# Point mutations in a minibinder against uroporphyrin-III C-methyltransferase

The target was uroporphyrin-III C-methyltransferase from Gammaproteobacteria: MADQRTLRIDCKRAYDPPCAEDGYRLLVDRLWPRGIRKAEMKLDEWDRDLAPSDALRRWFNHDTEKWQTFYQNYQEELRHSLCHGRIRALLGHAENPGLTLLYAAHDSAHNNAVVLREFLLQQLAESYRPD

The starting design was a minibinder of 78 residues: SIEKKIREALEDRFQKLLKLIIKRGKKKYKDEKKFKELYDFLDEIHTEFYLNLLSKAPTAISNMISIVNKMEYILSQL

Structure prediction before any mutation:
């Protein structure tokens, strides 16, 4: 790779087949995806504390007209709940072997995994200190 | 291992019960509100089951057995 500090964080539906390129597979939903057995999930970790609060999830209810507000509120939840040590651990997985955020929603553009991915990338960018 | 086989058997039974409860619930509850209430309740039980399936806590297997028994009771009422 020409840029060895480039991290990989992808979002992938839990219902899509696992592959070796997924790297570290992290489920970021509060609920277990219906219809997927443990062995089929090929999951490295399930972290429900990364998911939106139950109140925010129920309020959003996949309504794309609420997307901008959901995005902002969920990012605020992450800022309050996610410590630097946990962020560093997640970015470590993103560097090696690569991080795949698993989610159950059918909308690949408007879901919690997309927001979490952007949050982690913003945290990385904010920690950068040019000399 | 024997524990892994027990956990797999409990998952198999849980999944079969879940499918049956949903199928019979759809037939029994013509009122969408009552079926939705059942479905939401099943989401919580389903998640609780998988939290235990992934847990290494000493109570995990007994918790899963209790959940399966609760599912069998729910099915018997449908």

The site centered on a target loop running from R30 to R37, where hydrophobic L31 and W32 lay beside positively charged R34 and R37. The target also presented W46 on a strand and K38, R48, R57 and R58 on helices. The binder met this surface with its first and second helices.

All structures and binding effects here are model predictions, and experiments might show otherwise. Each step placed one mutation in the template, meaning the best design up to that point.

1. E11W replaced a glutamate in the binder's first helix that lay against target R37 and hydrogen-bonded to the backbone of target K38. For this variant, the predicted strength of binding shrank sharply, and the template was retained. No reliable pose emerged, so the cause is uncertain, but tryptophan probably could not reproduce the carboxylate's polar contact.

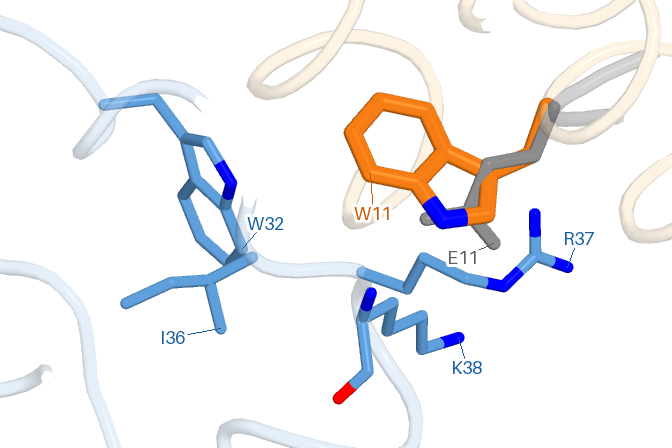
E11W is laid onto the template's pose, with the old side chain gray, the new one orange and target W32, I36, R37 and K38 blue. The close-ups each come from a single predicted structure, whose polar contacts are dashed; the discussion ignores those that don't recur across predictions.

2. E11M exchanged the same glutamate, the partner of target R37 and K38, for methionine. When placed in the template, it shifted modelled binding very unfavorably and was dropped. Again the binder could not be positioned with confidence. Since methionine is slender and flexible, loss of the carboxylate seemed a better explanation than bulk.

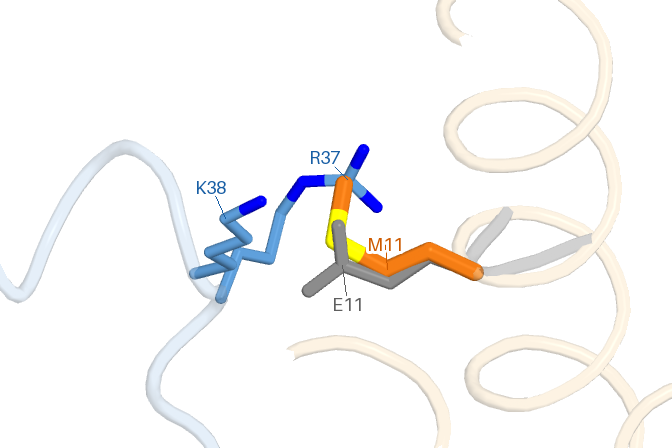
E11M is laid onto the template's pose beside target R37 and K38.

3. Y39L altered a second-helix tyrosine that rested on target R34 and hydrogen-bonded to it. With this mutation, the binder was predicted to bind more tightly, and the variant became the template. Leucine kept the packing without the hydrogen bond. That bond was apparently dispensable, although the contacts did not explain the gain.

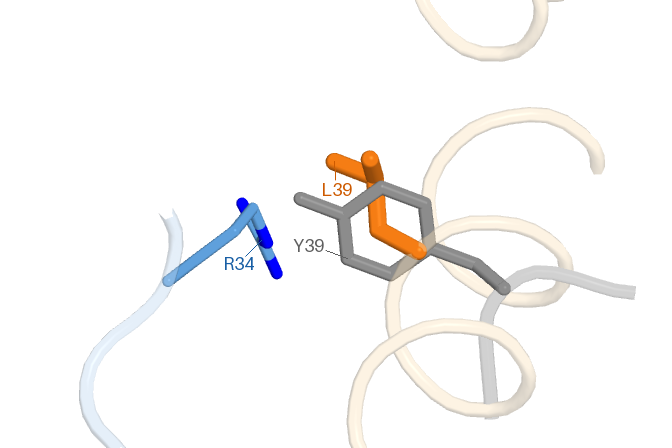
Y39L is shown beside target R34.

4. D43E lengthened a second-helix aspartate that formed a salt bridge with target R34. When it was introduced, the computed complex was far weaker, so aspartate stayed. The glutamate lay against target L31 and no longer paired with R34. Because the charge was unchanged, the extra methylene probably carried the carboxylate out of position.

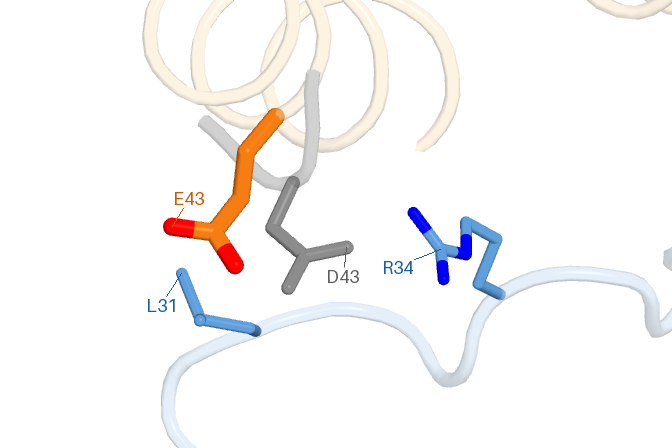
D43E is shown with target L31 and R34.

5. Y50H changed a second-helix tyrosine that sat against target W32 and K38. The expected strength of binding fell, and the mutation was set aside. Histidine touched W32 and hydrogen-bonded to it, but lost K38, while binder H46 lost its hydrogen bond to the W32 backbone. The smaller ring may have filled the space less well and unsettled its neighbor.

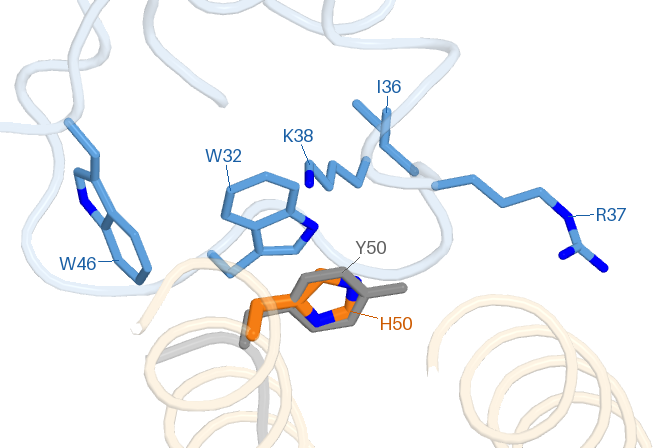
Y50H is shown among target W32, K38 and W46.

6. Y50W put a larger ring at the same contact with target W32 and K38. It moved predicted binding in a strongly unfavorable direction, and tyrosine was kept. There was no dependable pose to inspect. Taken with the histidine result, the loss suggested a space suited to the size and shape of tyrosine.

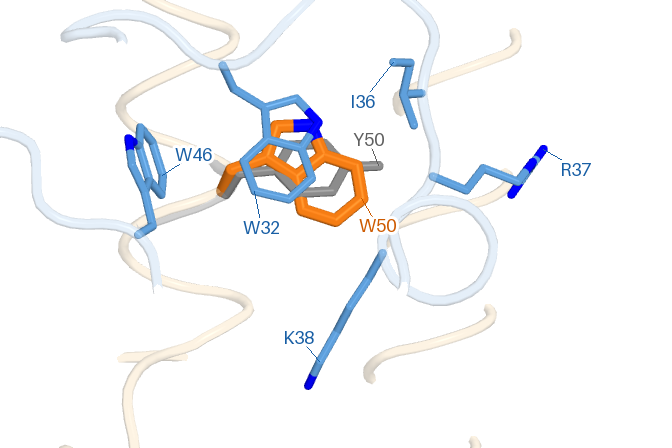
Y50W is shown among target W32, K38 and W46.

7. L51E placed a charge where a second-helix leucine had touched target W46 and R48. The resulting binder was modelled to bind more loosely and was not carried forward. Glutamate retained both contacts and added a salt bridge to R48. That bridge probably failed to repay the cost of stripping water from a carboxylate beside tryptophan.

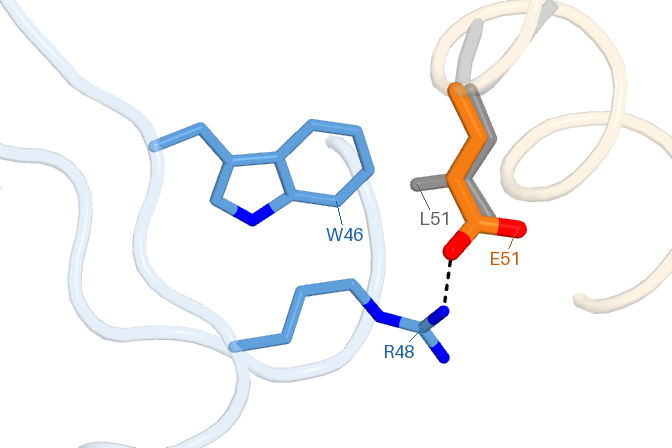
L51E is shown with target W46 and R48.

8. Q15E converted a first-helix glutamine, in contact with target G35 and R37, to its acidic counterpart. The predicted complex was tighter, and the template became Y39L+Q15E. Glutamate remained against R37, left G35 and formed no salt bridge. General attraction to the positively charged loop may have helped, but the contacts gave no clear reason.

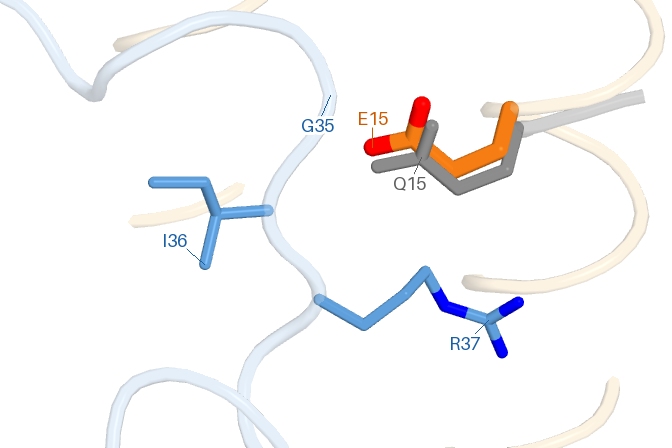
Q15E is shown beside target G35, I36 and R37.

9. L51P substituted proline for the binder leucine that lay against target W46 and R48. For this variant, computed binding strength dropped steeply, and leucine remained. Proline touched only W46. Elsewhere, binder H46 lost its packing against target R34, and binder L54 parted from target W32. Proline lacks the backbone amide hydrogen that a helix uses, so distortion of the second helix could explain these distant losses.

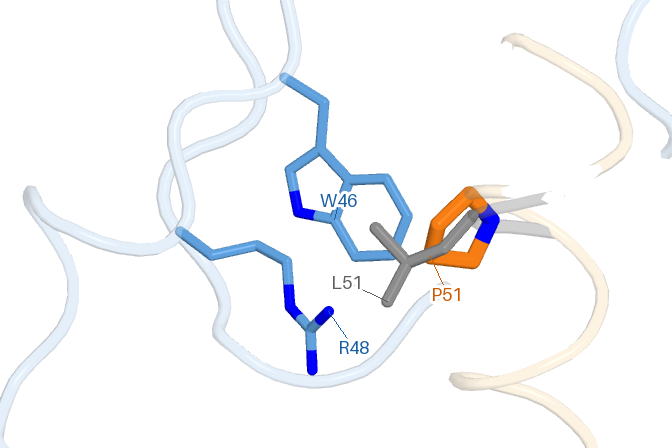
L51P is shown with target W46 and R48.

10. E15K reversed the charge of the binder glutamate resting on target R37. Placed in the template, it shifted expected binding very unfavorably and was discarded. The complex had no trustworthy pose. Repulsion between lysine and the arginine-rich target loop was a plausible cause.

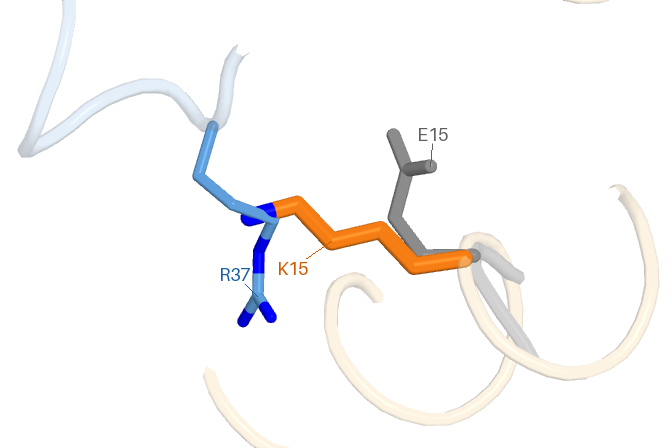
E15K is laid onto the template's pose beside target R37.

11. L51Y brought an aromatic ring to the leucine position facing target W46 and R48. The binder was predicted to bind about as before, and the template stood. Tyrosine kept W46 but lost R48, while binder Y50 gained a contact with target R37. The position appeared to have room for a larger side chain without rewarding it.

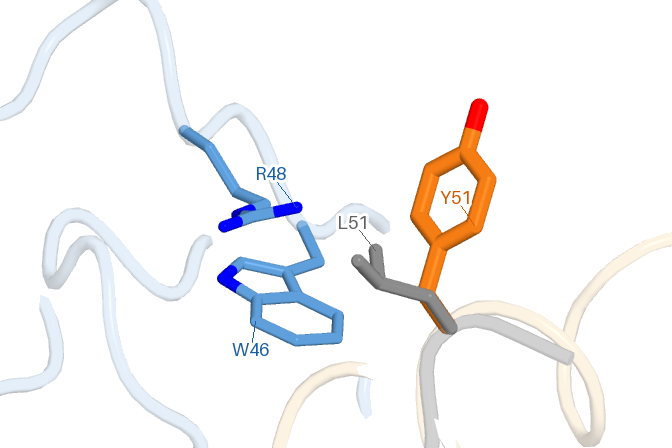
L51Y is shown with target W46 and R48.

12. E11L removed a glutamate that, in this template, both touched and salt-bridged target R37 while hydrogen-bonding to the backbone of target K38. The modelled complex was much weaker, so glutamate was retained. Leucine only grazed R37, and binder D43 lost contact with target L31. As with tryptophan and methionine, a hydrophobic side chain seemed unable to replace the polar interactions.

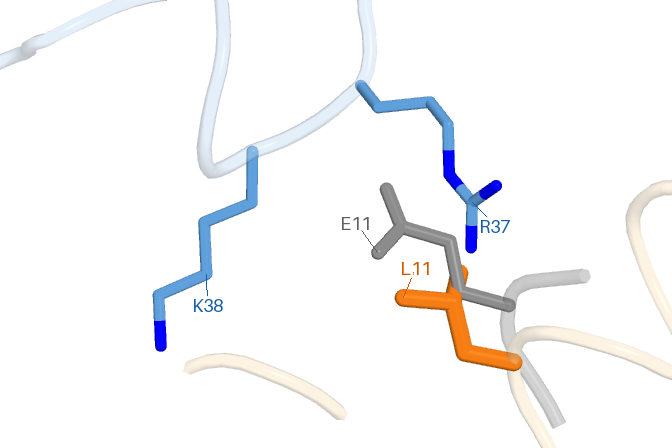
E11L is shown beside target R37 and K38.

13. K36T replaced a second-helix lysine that had no consistent contact with the target. The predicted strength of binding persisted, and the template was unchanged. Threonine found no lasting partner either, which suggested that the position lay outside the working interface.

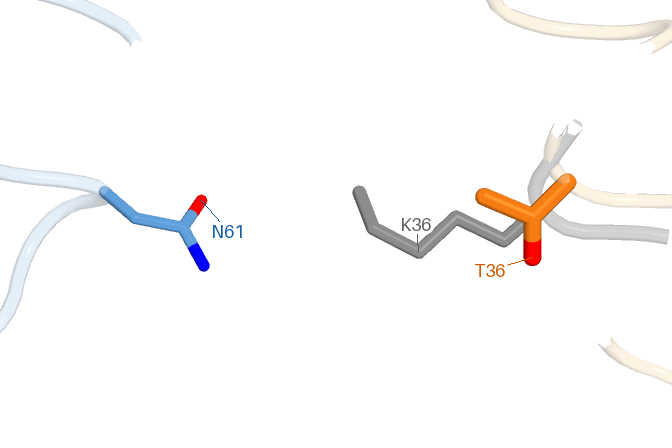
K36T is shown with target N61.

14. E44L replaced a second-helix glutamate that formed a salt bridge with target R58 but also lay near the negative charge of target D54. It left computed binding about where it was and was not adopted. Leucine merely brushed target L31. Removing an attraction and a repulsion together may have had little net effect.

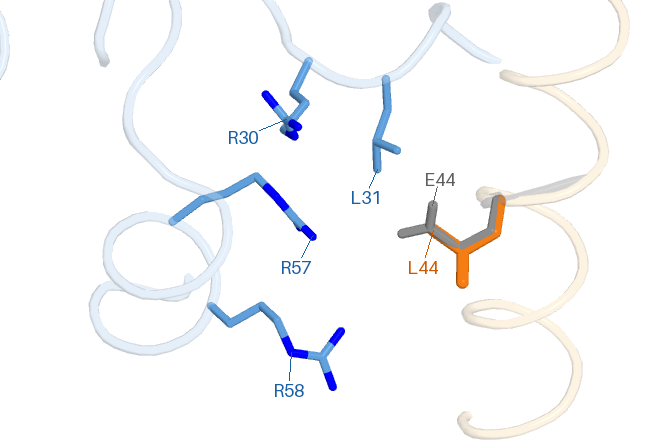
E44L is shown among target R30, L31, R57 and R58.

15. H46N changed a second-helix histidine that touched target W32 and R34 and hydrogen-bonded to the W32 backbone. The binder was then expected to bind more tightly, and the template became Y39L+Q15E+H46N. Asparagine kept the hydrogen bond and the R34 contact but no longer packed against W32. Binder D43 gained packing against target R34, binder Y50 reached target R37, and binder E44 was no longer close to target D54. The smaller polar side chain may have let the helix settle better against the loop.

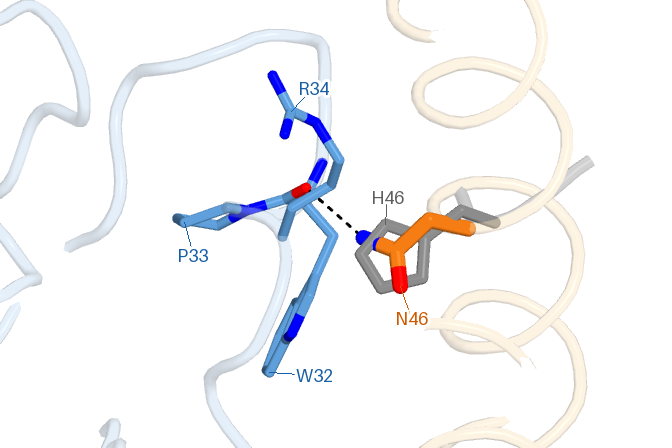
H46N is shown beside target W32, P33 and R34.

16. E15S exchanged the binder glutamate lying against target R37 for a small neutral residue. The predicted complex was essentially no different, and glutamate stayed. Serine scarcely reached R37. Binder L18 gained packing against target R34 as binder D43 and N46 lost theirs, and binder E44 again approached target D54. Negative charge at position 15 thus seemed optional in this template, which cast doubt on charge alone as the explanation for Q15E.

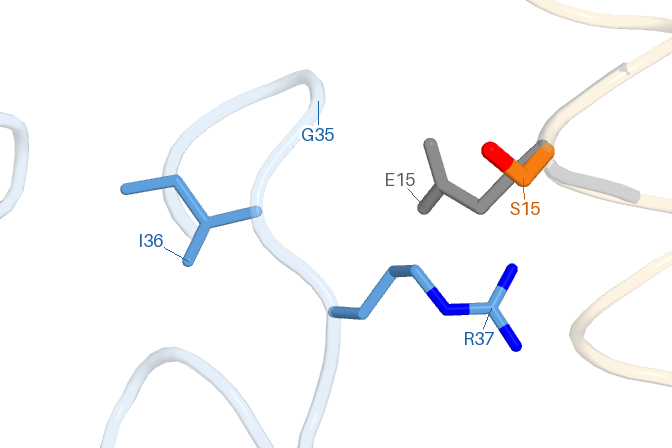
E15S is shown beside target G35, I36 and R37.

17. L51A trimmed the binder leucine facing target W46 and R48 to a methyl side chain. Modelled binding strength held roughly steady, and the template was kept. Alanine still touched W46, though not R48. As with tyrosine, the R48 contact appeared dispensable, and side-chain size seemed to matter less here than avoiding an acidic group or a helix breaker.

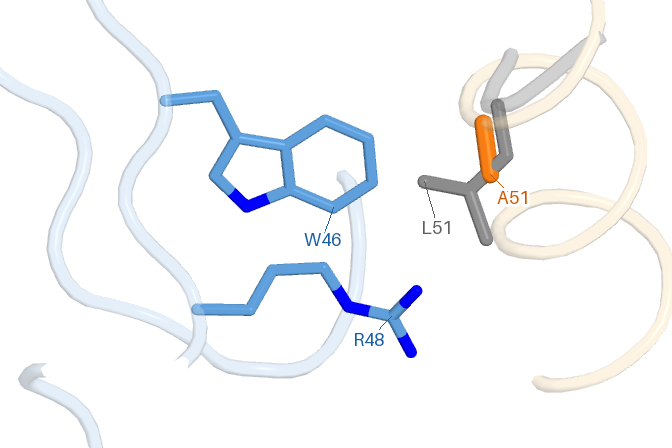
L51A is shown with target W46 and R48.

The best design overall was Y39L+Q15E+H46N, which had a confidently modelled interface and far better predicted binding than the start. Its sequence was: SIEKKIREALEDRFEKLLKLIIKRGKKKYKDEKKFKELLDFLDEINTEFYLNLLSKAPTAISNMISIVNKMEYILSQL

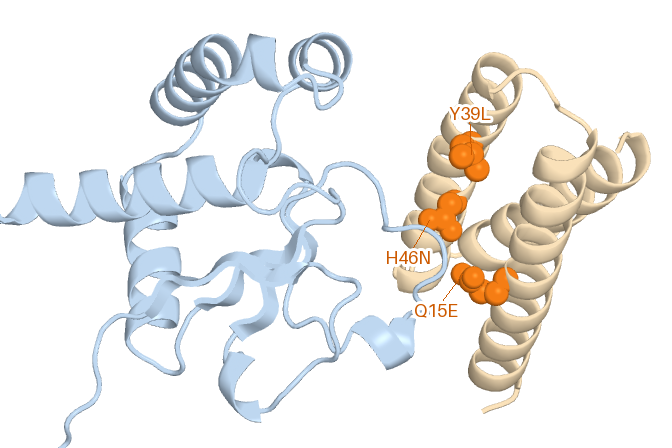
The whole final complex is shown with the target pale blue, the binder pale orange and the side chains that differ from the start as orange spheres.

For this target, the predictions favored precisely placed acidic groups facing the positively charged loop. Binder position 11 called for glutamate, which paired with target R37 and hydrogen-bonded to the backbone of target K38. Position 43 called for the shorter aspartate, paired with target R34. At binder position 50, tyrosine outperformed both a smaller and a larger ring, and finally lay against target W32, R37 and K38.

Around these positions, the predictions preferred leucine to tyrosine at binder position 39, against target R34, and asparagine to histidine at position 46, bonded to the backbone of target W32. Position 15 did better with glutamate than glutamine, and serine served about as well as glutamate. Position 51 accepted leucine, tyrosine or alanine against target W46, while positions 36 and 44 tolerated the one change tried at each. Binder D12 paired with target R37, binder T47 met target L31, W32 and W46, and binder L53 and L54 both lay against target K38, but none of these binder residues was varied.

The predictions argued against hydrophobic residues at binder position 11, lysine at 15, a longer acid at 43, histidine or tryptophan at 50, and glutamate or proline at 51. Overall, they favored side chains that fitted their surroundings, since an added hydrogen bond or salt bridge did not by itself make a better design.